# Designing a minibinder for a PadR-domain protein

The target is a transcription regulator PadR N-terminal domain-containing protein from unclassified Candidatus Bathyarchaeota.

Target sequence: MSTESPSTMFRANLFRRIKGISPIQFLILLQLNEEPKYGYEILKTLREQFRGIWEPKTGTIYPALRRLEERGFVATEHRGDKDFYSLTDKGSLLLRGLLERLEQDICFADKYYSFVFRSLPASLKARLFIKWIERKVADRIPWPPLLHVLLDKVEDKDLKLRLLKVIRRILQDRLNFIEEEIRKIES

Starting binder: SWREQQRESLKLIMKYYGVKDEKEKKKALKFQDEVFDKTEGLSEEESVKYVVNKGMDEFKEDSDNFGFLFFLLQYIIFVVLIKKLQ

Here is the predicted structure of the unmutated complex.
Amino acid sequence: MSTESPSTMFRANLFRRIKGISPIQFLILLQLNEEPKYGYEILKTLREQFRGIWEPKTGTIYPALRRLEERGFVATEHRGDKDFYSLTDKGSLLLRGLLERLEQDICFADKYYSFVFRSLPASLKARLFIKWIERKVADRIPWPPLLHVLLDKVEDKDLKLRLLKVIRRILQDRLNFIEEEIRKIES
Amino acid sequence: SWREQQRESLKLIMKYYGVKDEKEKKKALKFQDEVFDKTEGLSEEESVKYVVNKGMDEFKEDSDNFGFLFFLLQYIIFVVLIKKLQ
């Protein structure tokens, strides 16, 4: 009769007993994986991250924290009048497993949205593209992507200047094309 | 009908994610229908706020279908926005 090692059997049994979590519980685990926090810091960070979309309340966050503590994923330490939360080893293990599963889910979502986007009528594609660009501009995401990373890595001043001048020329050519297309419509 | 098409689409997505619990399936389908009703007269911004706030509250309980729940809110927002842009 063959048996697996006790350590392997223990891990397999533990994972089968760990039930899933809610989306808000997952977001809390992500926050605490970065560093331990007070409840108000978790709430503040989520409100900032989801500004204009979702405003979590104390009545949403603290019951989720209590549930995570009850399941052994979060530890609570009293510090004065406030509770300080940290991720347990069990919580870290759960989060790692959830992130692995999430990678597959993101891959599906990416394929799904790409297929749907390609199938949309042209005018709807244009309106969606405008919304996407306006979001990128609002977030100040630079184009070309990762330019600032390249500039930080290049120490040669002359090479930096040459890189920037090439990029400037490309951007100017793109701008001239766009202005010409605009004139064609406005004429 | 458009509603029936969206229900069938959501059923296929739930099958992909391996959602087997009939109560959870019914809850997701009911949530989608309620969102369509409540967002019909709302702006795009108001609709996104409604879906996210309502969804986080609706699906705050433990679930074995974690990945599906994350996708569901984003998917329903996408469907609502596409309809409003038509």

All structures and effects on binding described here are computed predictions, not measurements.

## Helices 3 and 4 of the binder

Candidate 1. The binder's Met56, in helix 3, rests against the target's Pro23 and Trp54. What does M56R do?

Result: A large predicted loss, so the starting design stays. The binder can no longer be placed reliably on the target, probably because a charged side chain suits these largely nonpolar rings poorly.

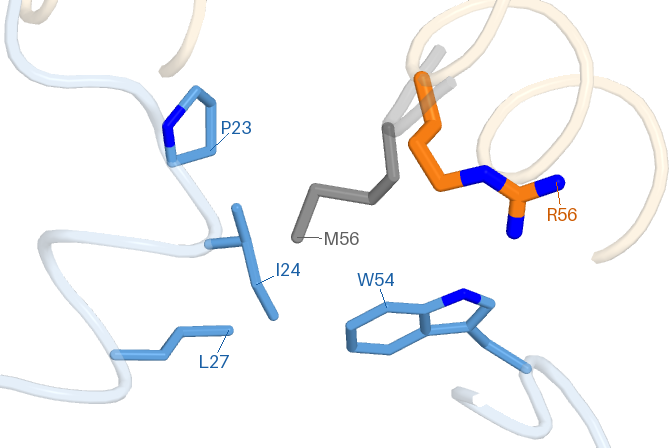
M56R near the target's Pro23 and Trp54, with the old side chain gray, the new one orange and target residues blue. Dashes in these pictures mark polar contacts in a single prediction; the text goes by what most predictions agree on, which may be fewer bonds.

Candidate 2. In helix 4, the binder's Phe66 touches the target's Phe26 and Leu98. How does F66R fare?

Result: Computed binding goes down, and the change is dropped. No dependable bound structure emerges, but burying a charge among these hydrophobic residues is likely to be costly.

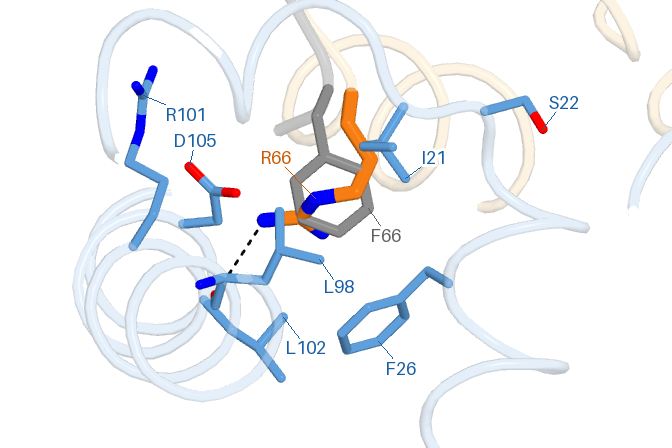
F66R beside the target's Ile21, Phe26 and Leu98.

Candidate 3. The binder's Phe59, in a loop, grazes the target's Ser22 and Pro23, while Phe78 in helix 4 meets the target's Tyr113 and Val116. What follows from F59D with F78L?

Result: The pair is predicted to diminish binding and is set aside. The binder's position becomes uncertain. Losing either aromatic ring could be responsible, as could the added charge.

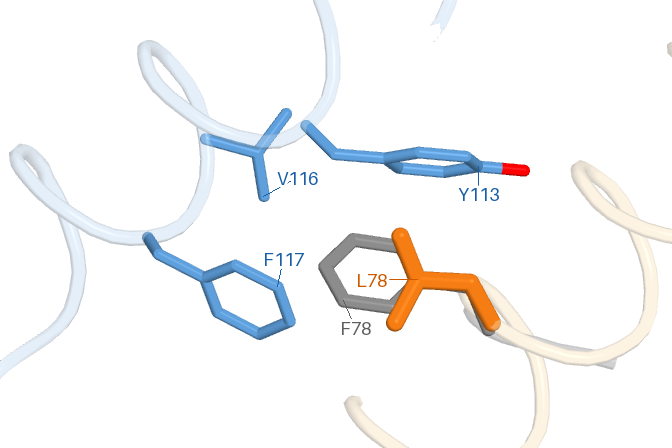
F78L with the target's Tyr113, Val116 and Phe117.

## Helices 1 and 4 of the binder

Candidate 4. The binder's Ser9, in helix 1, makes no lasting contact with the target. Does S9Q matter?

Result: Predicted affinity increases, making this the best design so far. Gln9 forms a hydrogen bond to the target's Tyr112, and the binder's Ile13 now touches the target's Phe108. Glutamine probably spans a gap that serine is too short to cross.

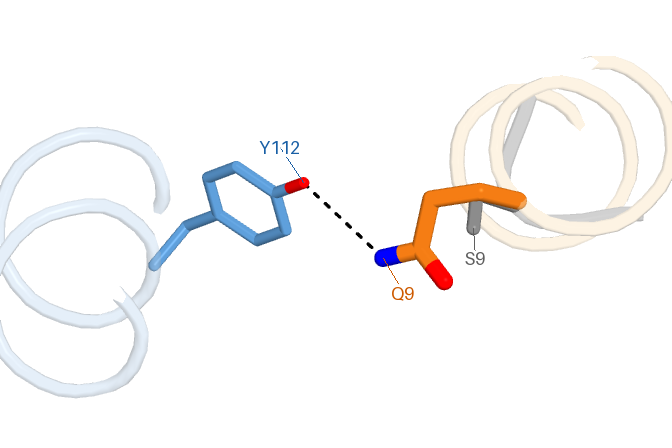
S9Q next to the target's Tyr112.

Candidate 5. The binder's Gln9 bonds to the target's Tyr112, and its Phe66 now lies against the target's Ile21 and Phe26. What happens with Q9D and F66D?

Result: Computed binding goes down sharply, with no reliable placement, and neither change is kept. Aspartate may be too short at position 9 and too polar at position 66, though the two effects cannot be separated.

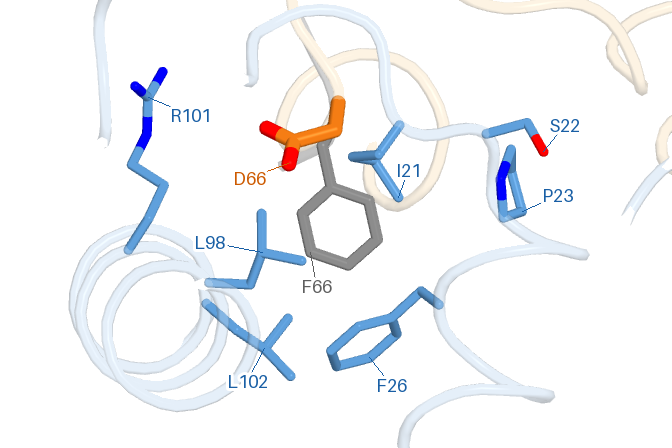
F66D among the target's Ile21, Pro23, Phe26 and Leu98.

Candidate 6. The binder's Phe66 meets the target's Ile21 and Phe26. At the far end of helix 4, Leu85 touches the target's Leu124, Leu128 and Lys131, and its backbone hydrogen-bonds to Arg127. What do F66L and L85A do?

Result: A predicted gain, and both changes carry forward. Leu66 sits against the target's Pro23, Phe26 and Leu98, while Ala85 retains only the backbone bond. The binder's Asp62 and Asp64 gain contact with the target's Lys19, and its Ile82 with the target's Leu120, though its Ile13 leaves the target's Phe108 and Tyr112. Leucine may fit the patch around Phe26 better than a rigid ring, but either change could explain the gain.

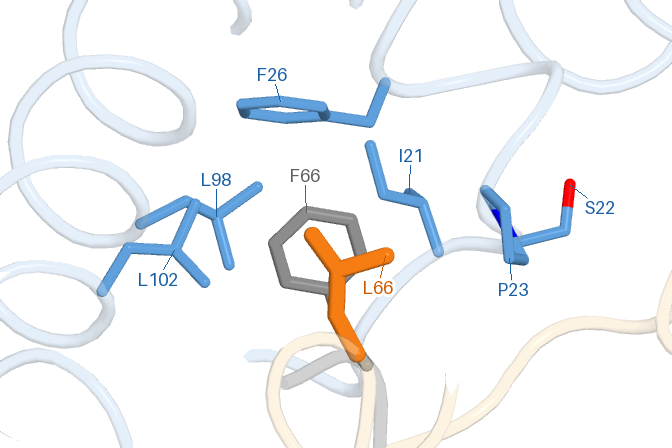
F66L facing the target's Pro23, Phe26 and Leu98.

Candidate 7. The binder's Tyr17 contacts the target's Asp105 and Phe108, and its Leu69 contacts the target's Pro23. How do Y17F and L69I fare?

Result: Together they are predicted to boost binding, giving a new best design so far. Both positions keep their partners. The binder's Ala85 picks up the target's Leu128, and its Asp64 leaves the target's Lys19. These contacts do not clearly explain the gain.

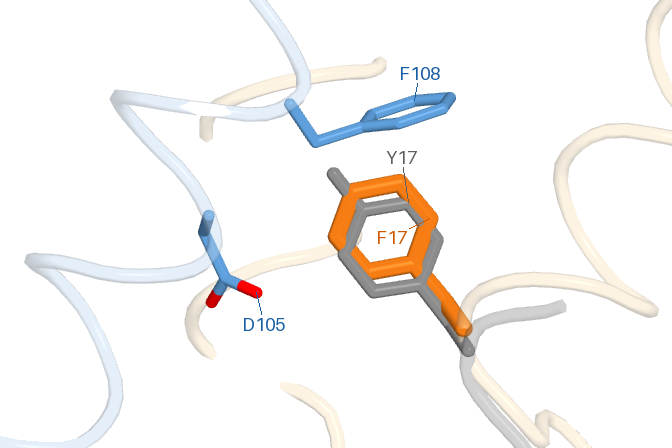
Y17F alongside the target's Asp105 and Phe108.

## The loop before helix 4 and the surrounding helices

Candidate 8. The binder's Phe17 touches the target's Asp105 and Phe108, and the backbone of its Lys60 hydrogen-bonds to the target's Ser22. Its Asp62 hydrogen-bonds to the target's Gln25 and forms salt bridges with Arg67 and Arg71. What comes of F17Y, K60A and D62P?

Result: Predicted affinity decreases, and the set is discarded. Tyr17 keeps the same partners, Ala60 only brushes Ser22, and the binder's Leu66 loses the target's Leu98. Pro62 touches the target's Ile21 but cannot reproduce aspartate's polar interactions, a plausible source of the loss.

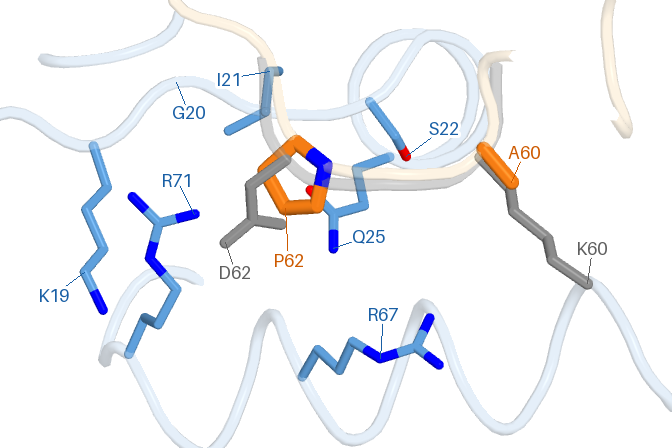
D62P and K60A near the target's Ser22, Gln25, Arg67 and Arg71.

Candidate 9. The binder's Gln9 bonds to the target's Tyr112, and its Asp62 engages the target's Gln25, Arg67 and Arg71. What if Q9K accompanies D62P?

Result: This pair is predicted to be harmful and is not kept. Lys9 finds no stable partner, and Pro62 trades the polar network for the target's Gly20 and Ile21. The binder's Leu66 and Ile69 lose the target's Leu98 and Pro23, respectively. Both candidates with D62P suggest that the salt bridges matter, although neither isolates it.

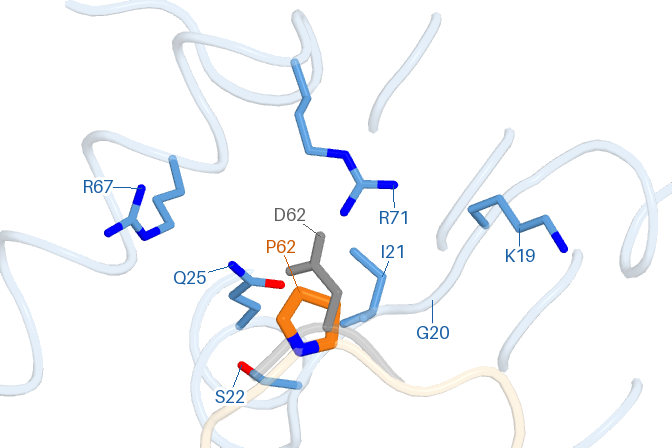
D62P with the target's Gly20, Ile21, Gln25, Arg67 and Arg71.

Candidate 10. The binder's Phe17 lies against the target's Asp105 and Phe108, and its Leu66 against the target's Pro23, Phe26 and Leu98. What is the effect of F17Y with L66F?

Result: A large predicted loss, so Phe17 and Leu66 stay. Tyr17 holds the same contacts, while Phe66 touches the target's Ile21 in place of Pro23, keeping Phe26 and Leu98. Such modest shifts hardly explain the size of the loss, but its direction agrees with candidates 6 and 7.

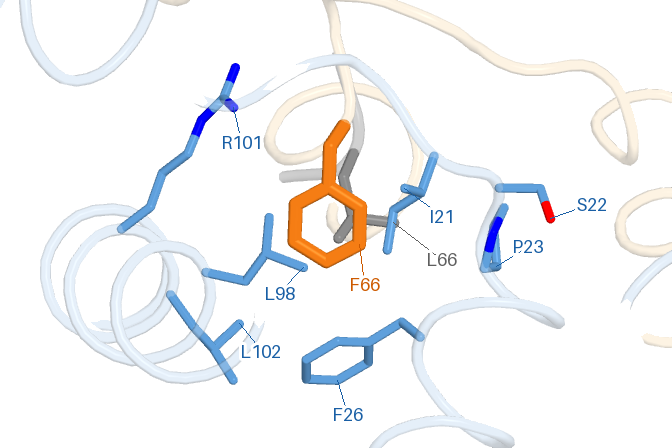
L66F amid the target's Ile21, Pro23, Phe26 and Leu98.

Candidate 11. The binder's Asp62 pairs with the target's Gln25, Arg67 and Arg71, and its Phe70 rests on the target's Pro23 and Phe26. How do D62E and F70R fare?

Result: Computed binding goes down, and both are dropped. Glu62 preserves the hydrogen bond and salt bridges, whereas Arg70 loses the ring's partners and merely skims the target's Ile106. The binder also loses hydrogen bonds to the target's Glu55 and Ser22 and contact with Leu98. F70R seems the likelier cause, though it is not tested alone.

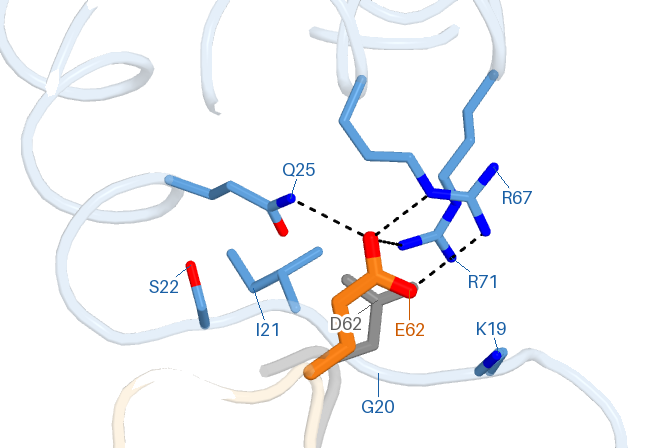
D62E beside the target's Gln25, Arg67 and Arg71.

Candidate 12. The binder's Tyr16 touches the target's Phe108, and its Asp64 hydrogen-bonds to the backbone of the target's Gly20. Its Tyr75 contacts the target's Tyr112 and bonds through its own backbone to Tyr113. What do Y16H, D64P and Y75F do?

Result: The combination is predicted to be helpful and becomes the best design so far. His16 and Phe75 keep the earlier contacts, while Pro64 gives up the Gly20 bond and meets the target's Ile18. The binder's Ile82 gains the target's Leu128, and its Leu66 loses the target's Leu98. Proline may stiffen the loop while adding nonpolar contact, but no single change can be credited.

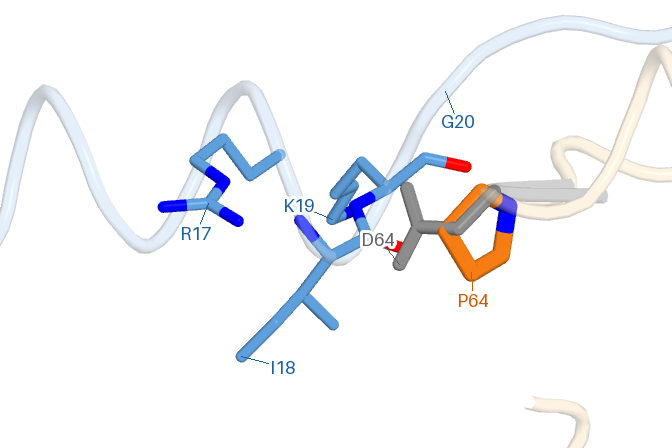
D64P near the target's Ile18, Lys19 and Gly20.

## The target-facing sides of helices 3 and 4

Candidate 13. The binder's Phe71 nestles among the target's Phe108, Ala109, Tyr112 and Tyr113. What does F71E do?

Result: Predicted affinity decreases greatly, so Phe71 stays. Glu71 still touches Phe108 and Tyr113, even hydrogen-bonding to the latter, but loses Ala109 and Tyr112. The binder's Ile13 regains the target's Tyr112. The new contacts probably cannot repay the cost of putting a charge in an aromatic pocket.

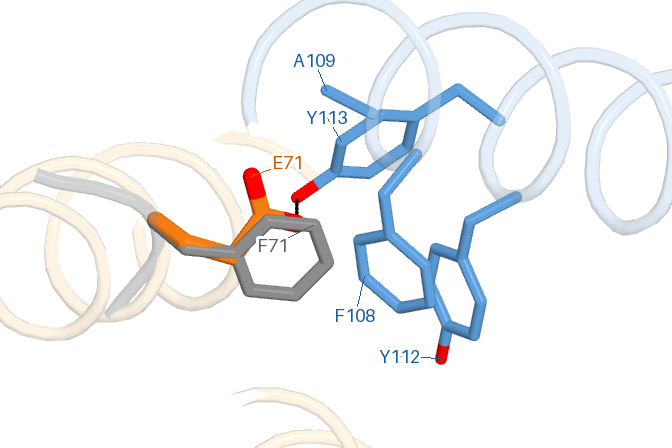
F71E with the target's Phe108, Ala109, Tyr112 and Tyr113.

Candidate 14. The binder's Glu44, in helix 3, forms a salt bridge with the target's Lys131, and its loop residue Lys60 now only grazes the target's Ser22. What follows from E44D and K60A?

Result: The pair is predicted to be harmless but brings no clear gain, so it is not adopted. Asp44 keeps the salt bridge, and the backbone of Ala60 hydrogen-bonds to the target's Arg67. Either acid seems to serve, and the lysine side chain appears dispensable.

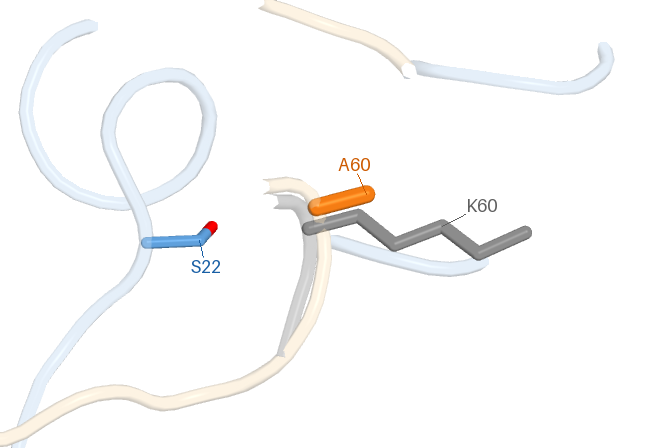
K60A next to the target's Ser22.

Candidate 15. The binder's Val52, in helix 3, leans on the target's Ile53 and Trp54, while its Phe59 brushes the target's Ser22 and Pro23. How do V52E and F59V fare?

Result: They are predicted to diminish binding greatly and are rejected. No trustworthy bound arrangement remains. A charge facing Ile53 and Trp54 is a likely cause, but Phe59 may matter too, since both candidates that replace it fare worse.

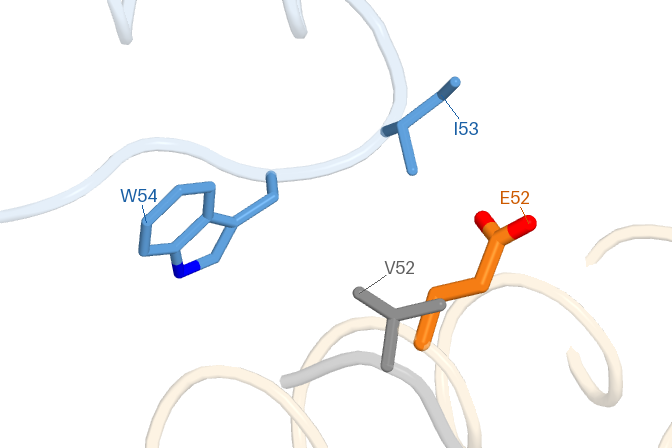
V52E facing the target's Ile53 and Trp54.

## The whole interface

The overall best design is candidate 12, which carries S9Q, Y16H, Y17F, D64P, F66L, L69I, Y75F and L85A. It shows a large predicted gain over the start, with a confidently modelled interface.

Final binder: SWREQQREQLKLIMKHFGVKDEKEKKKALKFQDEVFDKTEGLSEEESVKYVVNKGMDEFKEDSPNLGFIFFLLQFIIFVVLIKKAQ

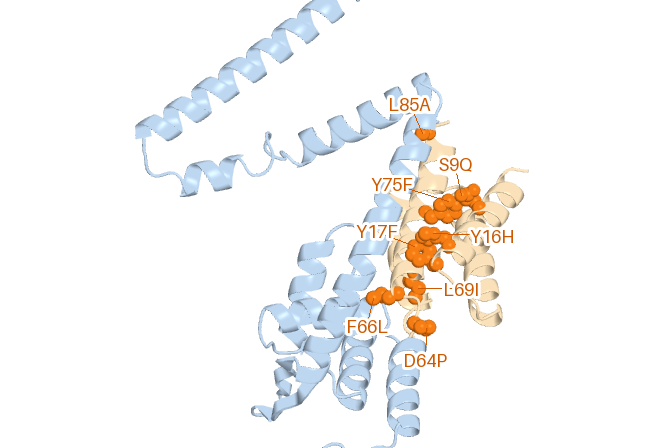
The final complex, with the target pale blue, the binder pale orange and side chains that differ from the start as orange spheres.

The predictions favor a broad nonpolar face. On helix 3, Val52 and Met56 cover the target's Trp54. On helix 4, Leu66, Ile69 and Phe70 cover the patch around the target's Pro23 and Phe26, while aromatic Phe71, Phe75 and Phe78 line the target's helix from Phe108 to Val116. Leucine at binder position 66, phenylalanine at 17 and proline at 64 belong to favored combinations, though none is tested alone.

Around this face, the predictions favor glutamine at binder position 9 to reach the target's Tyr112 and, less certainly, an acid at 62 to pair with the target's Arg67 and Arg71. Either acid seems acceptable at binder position 44. They argue against charge in the binder's nonpolar face, directly at positions 56, 66 and 71, and from combined changes at 52 and 70.